The target is the energy transducer TonB from Pedobacter: MKKIALILLVSILGYHLGQAQTTTKGDELYSFVALKNPPQFPGGLPKFYKFLSDNLKYPAAARAKNIKGNVFASFVIEKDGSLGDIKILRGLGSGTEEEAERVLKSSPKWKPGSLNGKPVRTQYNIPIKFFPN

The starting design is a 92-residue minibinder: SEAEKLIKEIKRLFKELKKKIKREGMSIEEAVKPVKKLMKKIMKKMKKMKLSKDEKYDIMDVIFDLLEEVFKNFDGGEAIAPDLLQMMIFNQ

The predicted pose of the binder on its target:
């Protein structure tokens, strides 16, 4: 896990370091995989993915069209642990984007990531699976 | 299309890798190394192709599902597929 995160960090860091965020000083945004002390969901990342799967409501419009696949979302774990800046990188239509946002907004607070003992804002990108059940 | 041909190749390669992982009784740490090598190979091929945004996400869709299949039977494996996929999502 940590060695894998370090290798992923090198690839991602090249892109992130080349694009300064358009925020003021102190609002810098770090990649989840770049931090030695990343944000922690209550019970760990496996519990976060279970939370998503348990709380996702497959939209009726998506069911009517037999929509299947992953909605790719980006969000920020803020310094206070709340999730913000939710963006849909690729949606599937038929209400799936809105449902992905709703589920993410319903997340309990995380322990924020830290750098040099200070909380930092952290970006995390995920696929959220939509499948009729 | 070129994306569809790549998707078929990806599915074949992951199927063979999953068989190797099972046959050799690999731990999660042992399995991640060859999976990562395969993902880097795929990313290199994708950079040489002129893929649309939608095609890139279609390929990542397929890869995520295949990663889930590889790691579903490992304790703690449910976090591995999304973590590995970070390699591709940030390289837009």
């Amino acid at each position: 896990m940590k060695k894998i995160a370090l290798i992923l960090l090198v690839s991602i860091l090249g892109y992130h370091l080349g694009q300064a965020q358009t925020t003021t000083k102190g609002d810098e945004l770090y990649s989840f995989v770049a931090l030695k002390n990343p944000p922690q969901f209550p019970g760990g990342l496996p519990k976060f993915y279970k939370f998503l799967s348990d709380n996702l409501k497959y939209p009726a419009a998506a069911r009517a069209k037999n929509i299947k696949g992953n909605v790719f979302a980006s969000f920020v774990i803020e310094k206070d642990g709340s999730l913000g800046d939710i963006k849909i990188l690729r949606g599937l239509g038929s209400g799936t984007e809105e449902e992905a946002e709703r589920v993410l907004k319903s997340s309990p607070k995380w322990k924020p990531g830290s750098l040099n003992g200070k909380p930092v804002r952290t970006q995390y990108n995920i696929p959220i699976k939509f499948f009729p059940n | 299309s070129e994306a569809e041909k790549l998707i078929k190749e990806i599915k074949r390669l992951f199927k063979e890798l999953k068989k190797k992982i099972k046959r050799e009784g690999m731990s999660i740490e042992e399995a991640v190394k060859p999976v990562k090598k395969l993902m880097k190979k795929i990313m290199k091929k994708m950079k040489k192709m002129k893929l649309s945004k939608d095609e890139k996400y279609d390929i990542m869709d397929v890869i995520f599902d295949l990663l889930e299949e590889v790691f579903k039977n490992f304790d703690g494996g449910e976090a591995i597929a999304p973590d590995l996929l970070q390699m591709m999502i940030f390289n837009q």

The site centers on target strands carrying N70, F72, L89, R90 and Q123 through K129, alongside the helical residues F32, V33, L45, P46 and Y49. Binder helix 3 lays Y57, M60 and F64 against the strands, while its D58 and D61 pair with target R90, and its D65 and E68 with target K129. Binder helix 4 runs from target P46 and Y49 to F72 and N125. All structures and binding changes described here are computed, not measured.

## Mutant 1

L to E at position 85, with I to V at position 89: probably a worse binder. In helix 4, L85 rests against target F72 and P127, but E85 reaches only P127. V89 keeps the isoleucine's contacts with target F72 and N125. The binder shifts, and its F64 leaves target N70. A carboxylate on a nonpolar patch is the likelier liability, though the mutations are not separated.

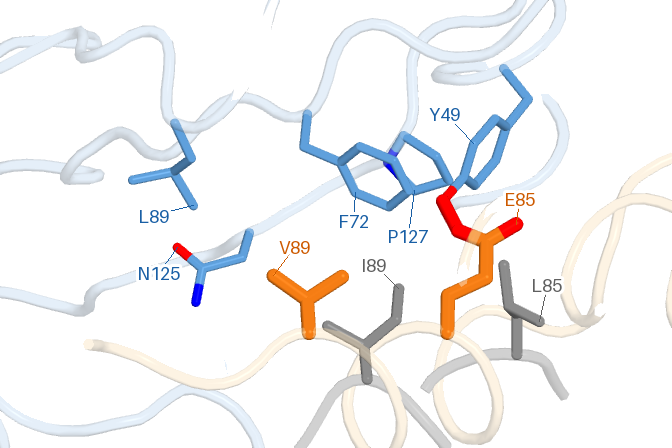
L to E at 85 and I to V at 89 near target F72, N125 and P127, with old side chains gray, new ones orange and target residues blue. Throughout, dashed lines are the polar contacts of just the one model drawn; the text counts only contacts that most of the models share.

## Mutant 2

According to the prediction, the mutant with L to I at position 84 and L to K at position 85 binds worse than the best design so far. Neither residue at 84 holds a steady target contact. K85 loses target F72 and only grazes P127. With both charges now tried at 85, the inference is that this patch prefers a hydrophobic partner.

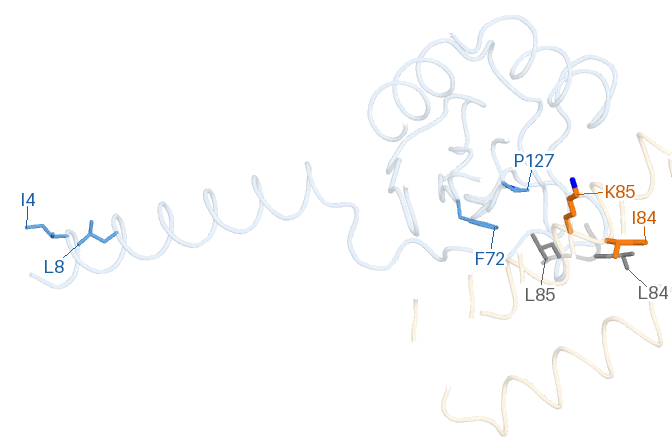
L to I at 84 and L to K at 85, with target F72 and P127.

## Mutant 3

Following E to Q at position 78 and F to Y at position 90, predicted binding is about the same. Q78 meets target P46 as the glutamate does, so the charge seems dispensable. At the other end of helix 4, Y90 keeps target Q123 and trades N125 for S31. These polar neighbors appear to tolerate either ring.

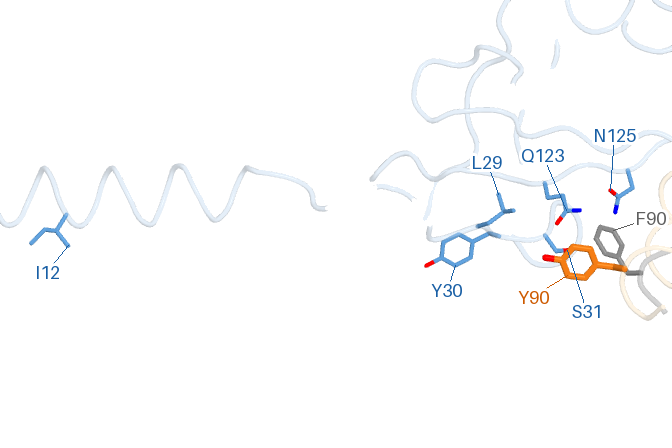
F to Y at 90, with target S31, Q123 and N125.

## Mutant 4

For L to F at position 84 with Q to K at position 86, the computed effect on binding is strongly unfavorable. Position 84 still has no stable partner. Q86 fits against target V33, Y124 and N125 and hydrogen-bonds to the N125 backbone; K86 gives all this up for a hydrogen bond to S31. A long, charged side chain plausibly cannot replace the amide at this strand.

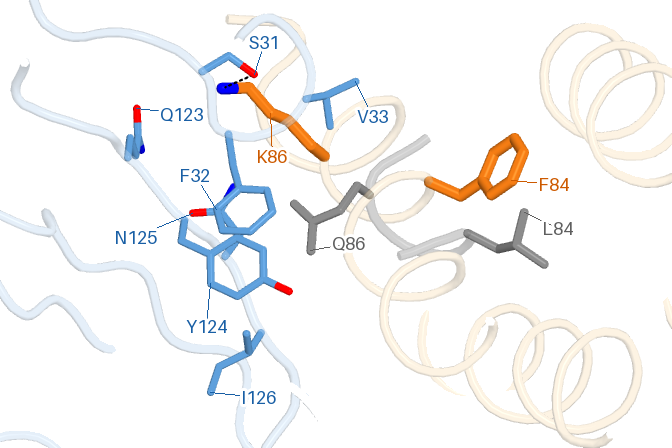
L to F at 84 and Q to K at 86, with target S31, V33, Y124 and N125.

## Mutant 5

Modelled with D to I at position 61 and E to L at position 68, the design is seemingly a weaker binder. Both mutations remove helix 3 acids. I61 still lies against target N70 and F72, but cannot form the aspartate's hydrogen bond to N70 or salt bridge to R90. L68 loses target K129, as does binder D65. A new bridge from binder D54 to target R90 apparently fails to compensate.

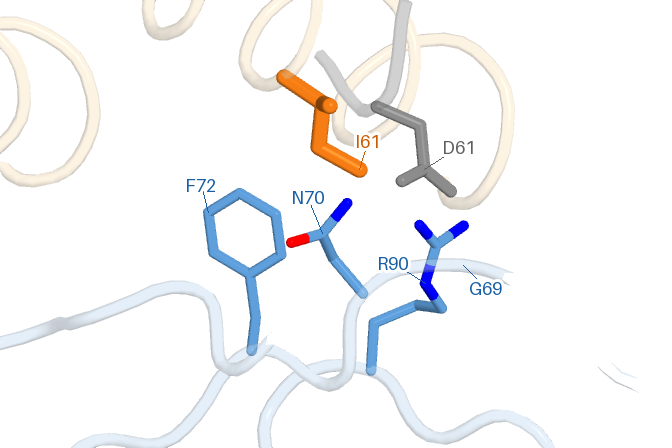
D to I at 61, with target N70, F72 and R90.

## Mutant 6

D to H at position 58, with P to V at position 82: probably a neutral change. H58 only brushes target R90, where the aspartate makes a salt bridge, and V82 takes over the proline's contact with target Y49. The bridge from 58 looks expendable, perhaps because binder D61 also pairs with that arginine.

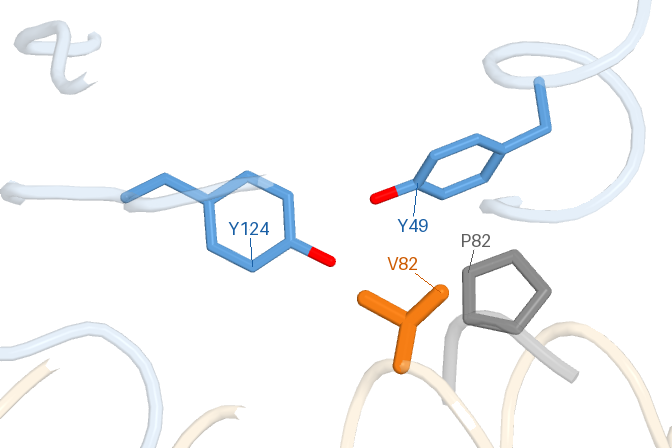
P to V at 82, with target Y49 and Y124.

## Mutant 7

With A to M at position 79 and L to P at position 84, the prediction is for weaker binding than the best design so far. A79 nestles against target L45, P46 and Y49, whereas M79 has no lasting contact. The binder docks differently, with P84 skimming target I7 and V10, outside the site. Either crowding by methionine or a proline distorting helix 4 could be responsible.

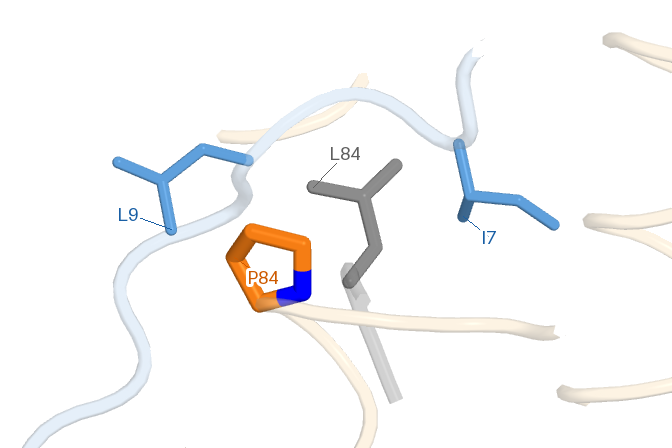
L to P at 84, with target I7 and L9 and the old binder laid onto the new pose.

## Mutant 8

Following D to S at position 58 and D to N at position 61, predicted binding is reduced. S58 leaves the interface. N61 preserves the hydrogen bond to target N70 and the contact with F72, but neither position now forms a salt bridge with R90. Read alongside mutants 5 and 6, this suggests that the charge at 61 matters.

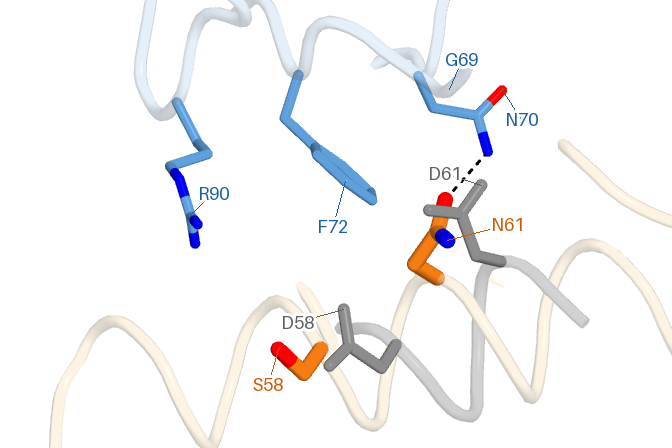
D to S at 58 and D to N at 61, with target N70, F72 and R90.

## Mutant 9

For E to L at position 68 with E to T at position 78, the computed effect on binding is negligible. L68 replaces the salt bridge to target K129 with a glancing contact, and T78 leaves target P46 to brush Y49. Both glutamates seem peripheral, which points toward position 61 as the trouble in mutant 5.

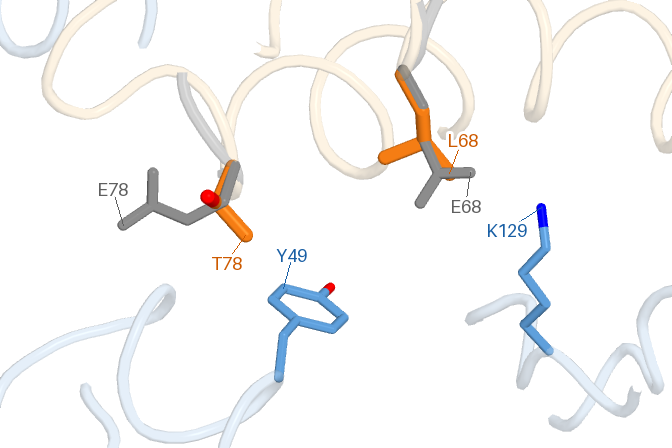
E to L at 68 and E to T at 78, with target Y49 and K129 and the old binder laid onto the new pose.

## Mutant 10

Carrying L to R at position 84 and L to Q at position 85, the modelled design appears to bind far more weakly. The pose is different: Q85 abandons target F72 and P127 for I7 and Y49, and the previously unengaged position 84 grazes Y49 and K129. Even an uncharged polar residue seems unsuited to 85, though the arginine may share the blame.

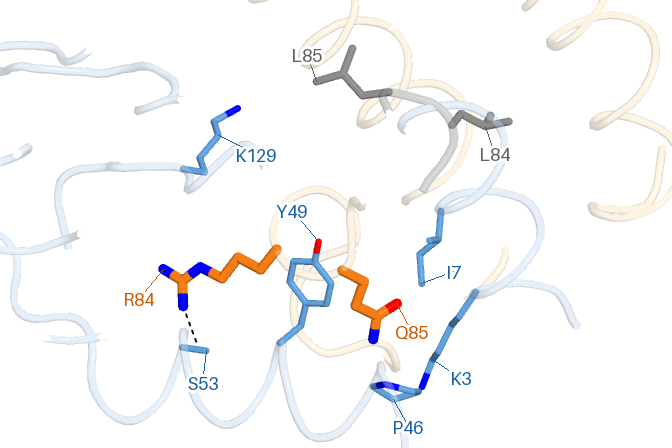
L to R at 84 and L to Q at 85, with target I7, Y49 and K129 and the old binder laid onto the new pose.

## Mutant 11

K to V at position 36, with I to N at position 89: probably no real change in binding. N89 drops the isoleucine's contacts with target F72 and N125. In helix 2, V36 finds target L13, outside the site, where the lysine has no steady partner. Either binder position 89 contributes little or the effects offset each other.

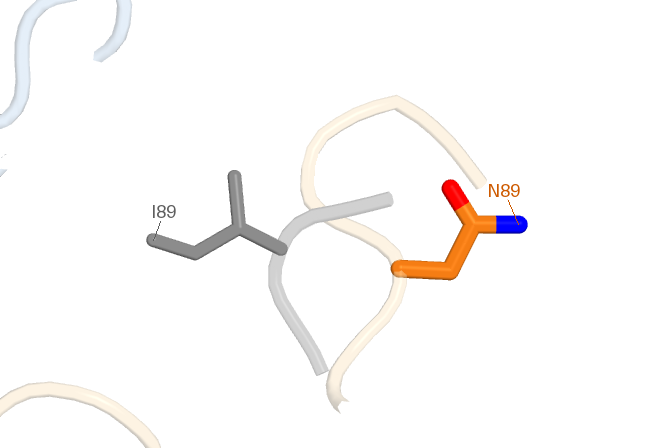
I to N at 89, with no target residue near enough to draw.

## Mutant 12

According to the prediction, M to V at position 60 with Q to H at position 86 binds worse than the best design so far. V60 retains the methionine's contact with target F72. H86 settles among target F32, V33, L45 and Y124 and hydrogen-bonds to Y124, but loses N125 and its backbone bond. Leaving that strand residue may be costly, although the contacts alone do not settle the cause.

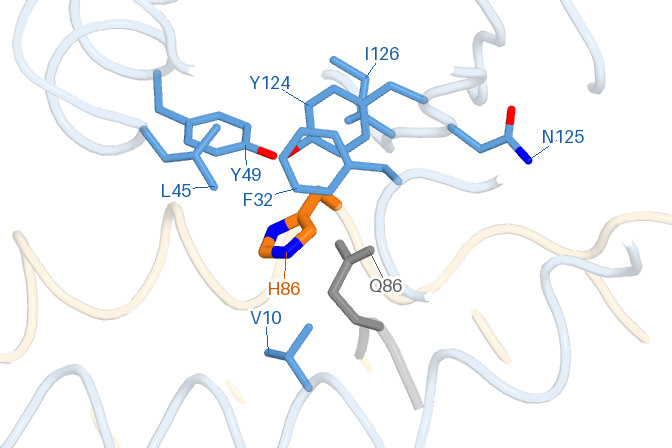
Q to H at 86, with target F32, L45, Y124 and N125.

## Mutant 13

Following L to F at position 85 and Q to N at position 86, predicted binding is greatly enhanced. F85 keeps the leucine's partners, target F72 and P127, and offers them a broader, aromatic face. The shorter N86 leaves target V33 and N125, hydrogen-bonds to Y124 and lies against Y124 and I126.

The binder shifts: its F90 gains target I126 and a backbone hydrogen bond to N125, its N91 reaches V33, and its E78 leaves P46. The pair plausibly seats the end of helix 4 more snugly on the strand, but neither mutation can be credited alone. Both are carried forward in the new best design so far.

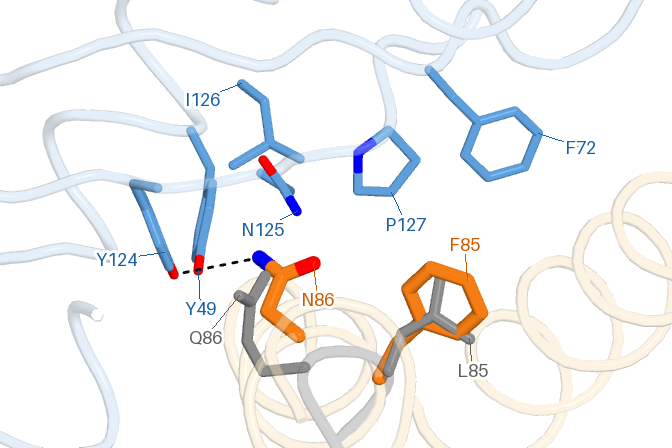
L to F at 85 and Q to N at 86, with target F72, Y124, I126 and P127.

## Mutant 14

For N to E at position 86 with F to N at position 90, the computed effect on binding is sharply unfavorable. E86 still touches target Y124 but loses the hydrogen bond and I126. F90 now spans target F72, L89, N125, I126 and P127, whereas N90 makes only faint contact with S31, V33 and N125. Binder N91 also lets go of target Y124 and N125. Losing the ring and adding a charge probably unseat this end of the helix together.

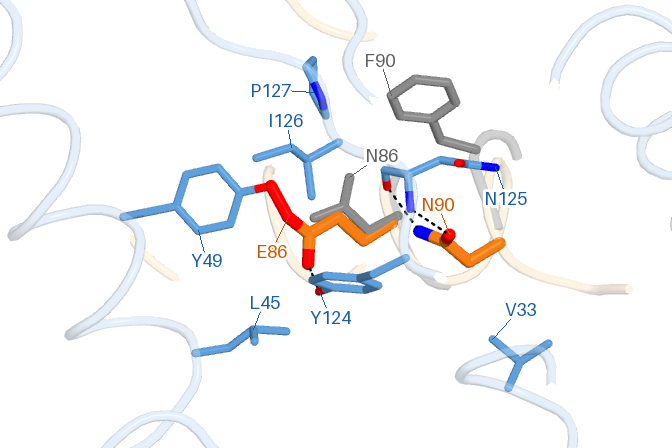
N to E at 86 and F to N at 90, with target Y124, N125, I126 and P127.

## Mutant 15

Modelled with K to L at position 47 and A to L at position 79, the design is seemingly a weaker binder. Position 47, in helix 2, has no consistent target contact either way, and L79 meets target P46 and Y49 just as alanine does. The contacts do not explain the decline, though it fits the hint from mutant 7 that 79 has little room.

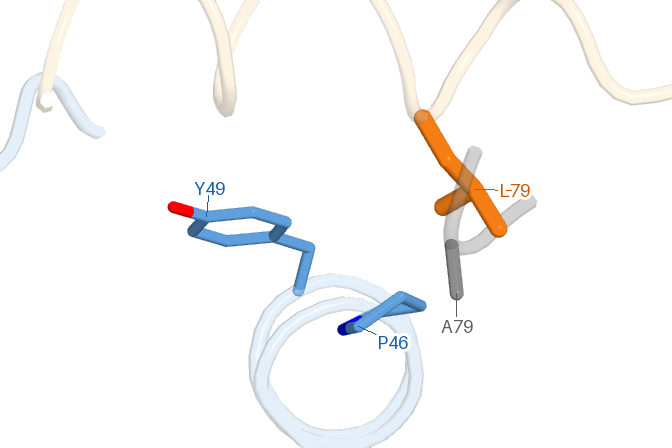
A to L at 79, with target P46 and Y49.

## Mutant 16

Y to F at position 57, with D to E at position 75: probably a better binder. In the best design so far, Y57 touches target F72 and R90; F57 keeps these and adds L89. Dropping the hydroxyl may let the ring sit better on this largely nonpolar patch. Position 75 lies in a loop and stays clear of the target, though an indirect effect is possible. Both mutations are kept.

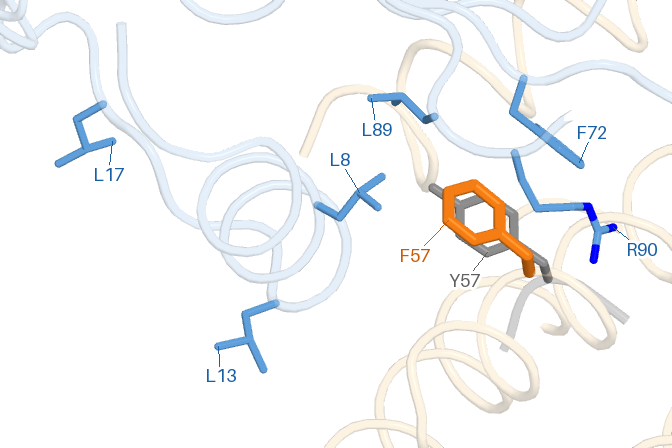
Y to F at 57, with target F72, L89 and R90.

## The final design

Mutant 16 is the best overall, with a confidently modelled interface and far better predicted binding than the start. It carries Y to F at position 57, D to E at 75, L to F at 85 and Q to N at 86.

Final sequence: SEAEKLIKEIKRLFKELKKKIKREGMSIEEAVKPVKKLMKKIMKKMKKMKLSKDEKFDIMDVIFDLLEEVFKNFEGGEAIAPDLFNMMIFNQ

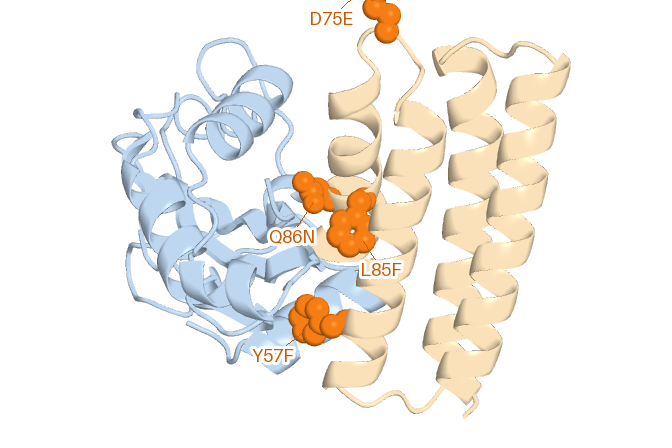
The final complex, with the target pale blue, the binder pale orange and side chains that differ from the start as orange spheres.

## What this target wants

The predictions favor phenylalanines at binder positions 57, 85 and 90 around target F72 and its neighbors L89 and P127, with binder F64 also covering P127. They favor a short, neutral amide at 86, hydrogen-bonding to target Y49 and Y124, while binder F90 and N91 bond to N125. They also favor aspartate at 61 for target N70 and R90, and alanine at 79 against P46 and Y49. Binder positions 58, 68, 78, 82 and 89 look more forgiving, at least on the starting design.

Because the mutations come in pairs, these preferences are inferences. The predictions argue against polar or charged residues at 85, charged or bulky ones at 86, a small polar residue at 90, loss of the charge at 61, larger side chains at 79 and proline at 84.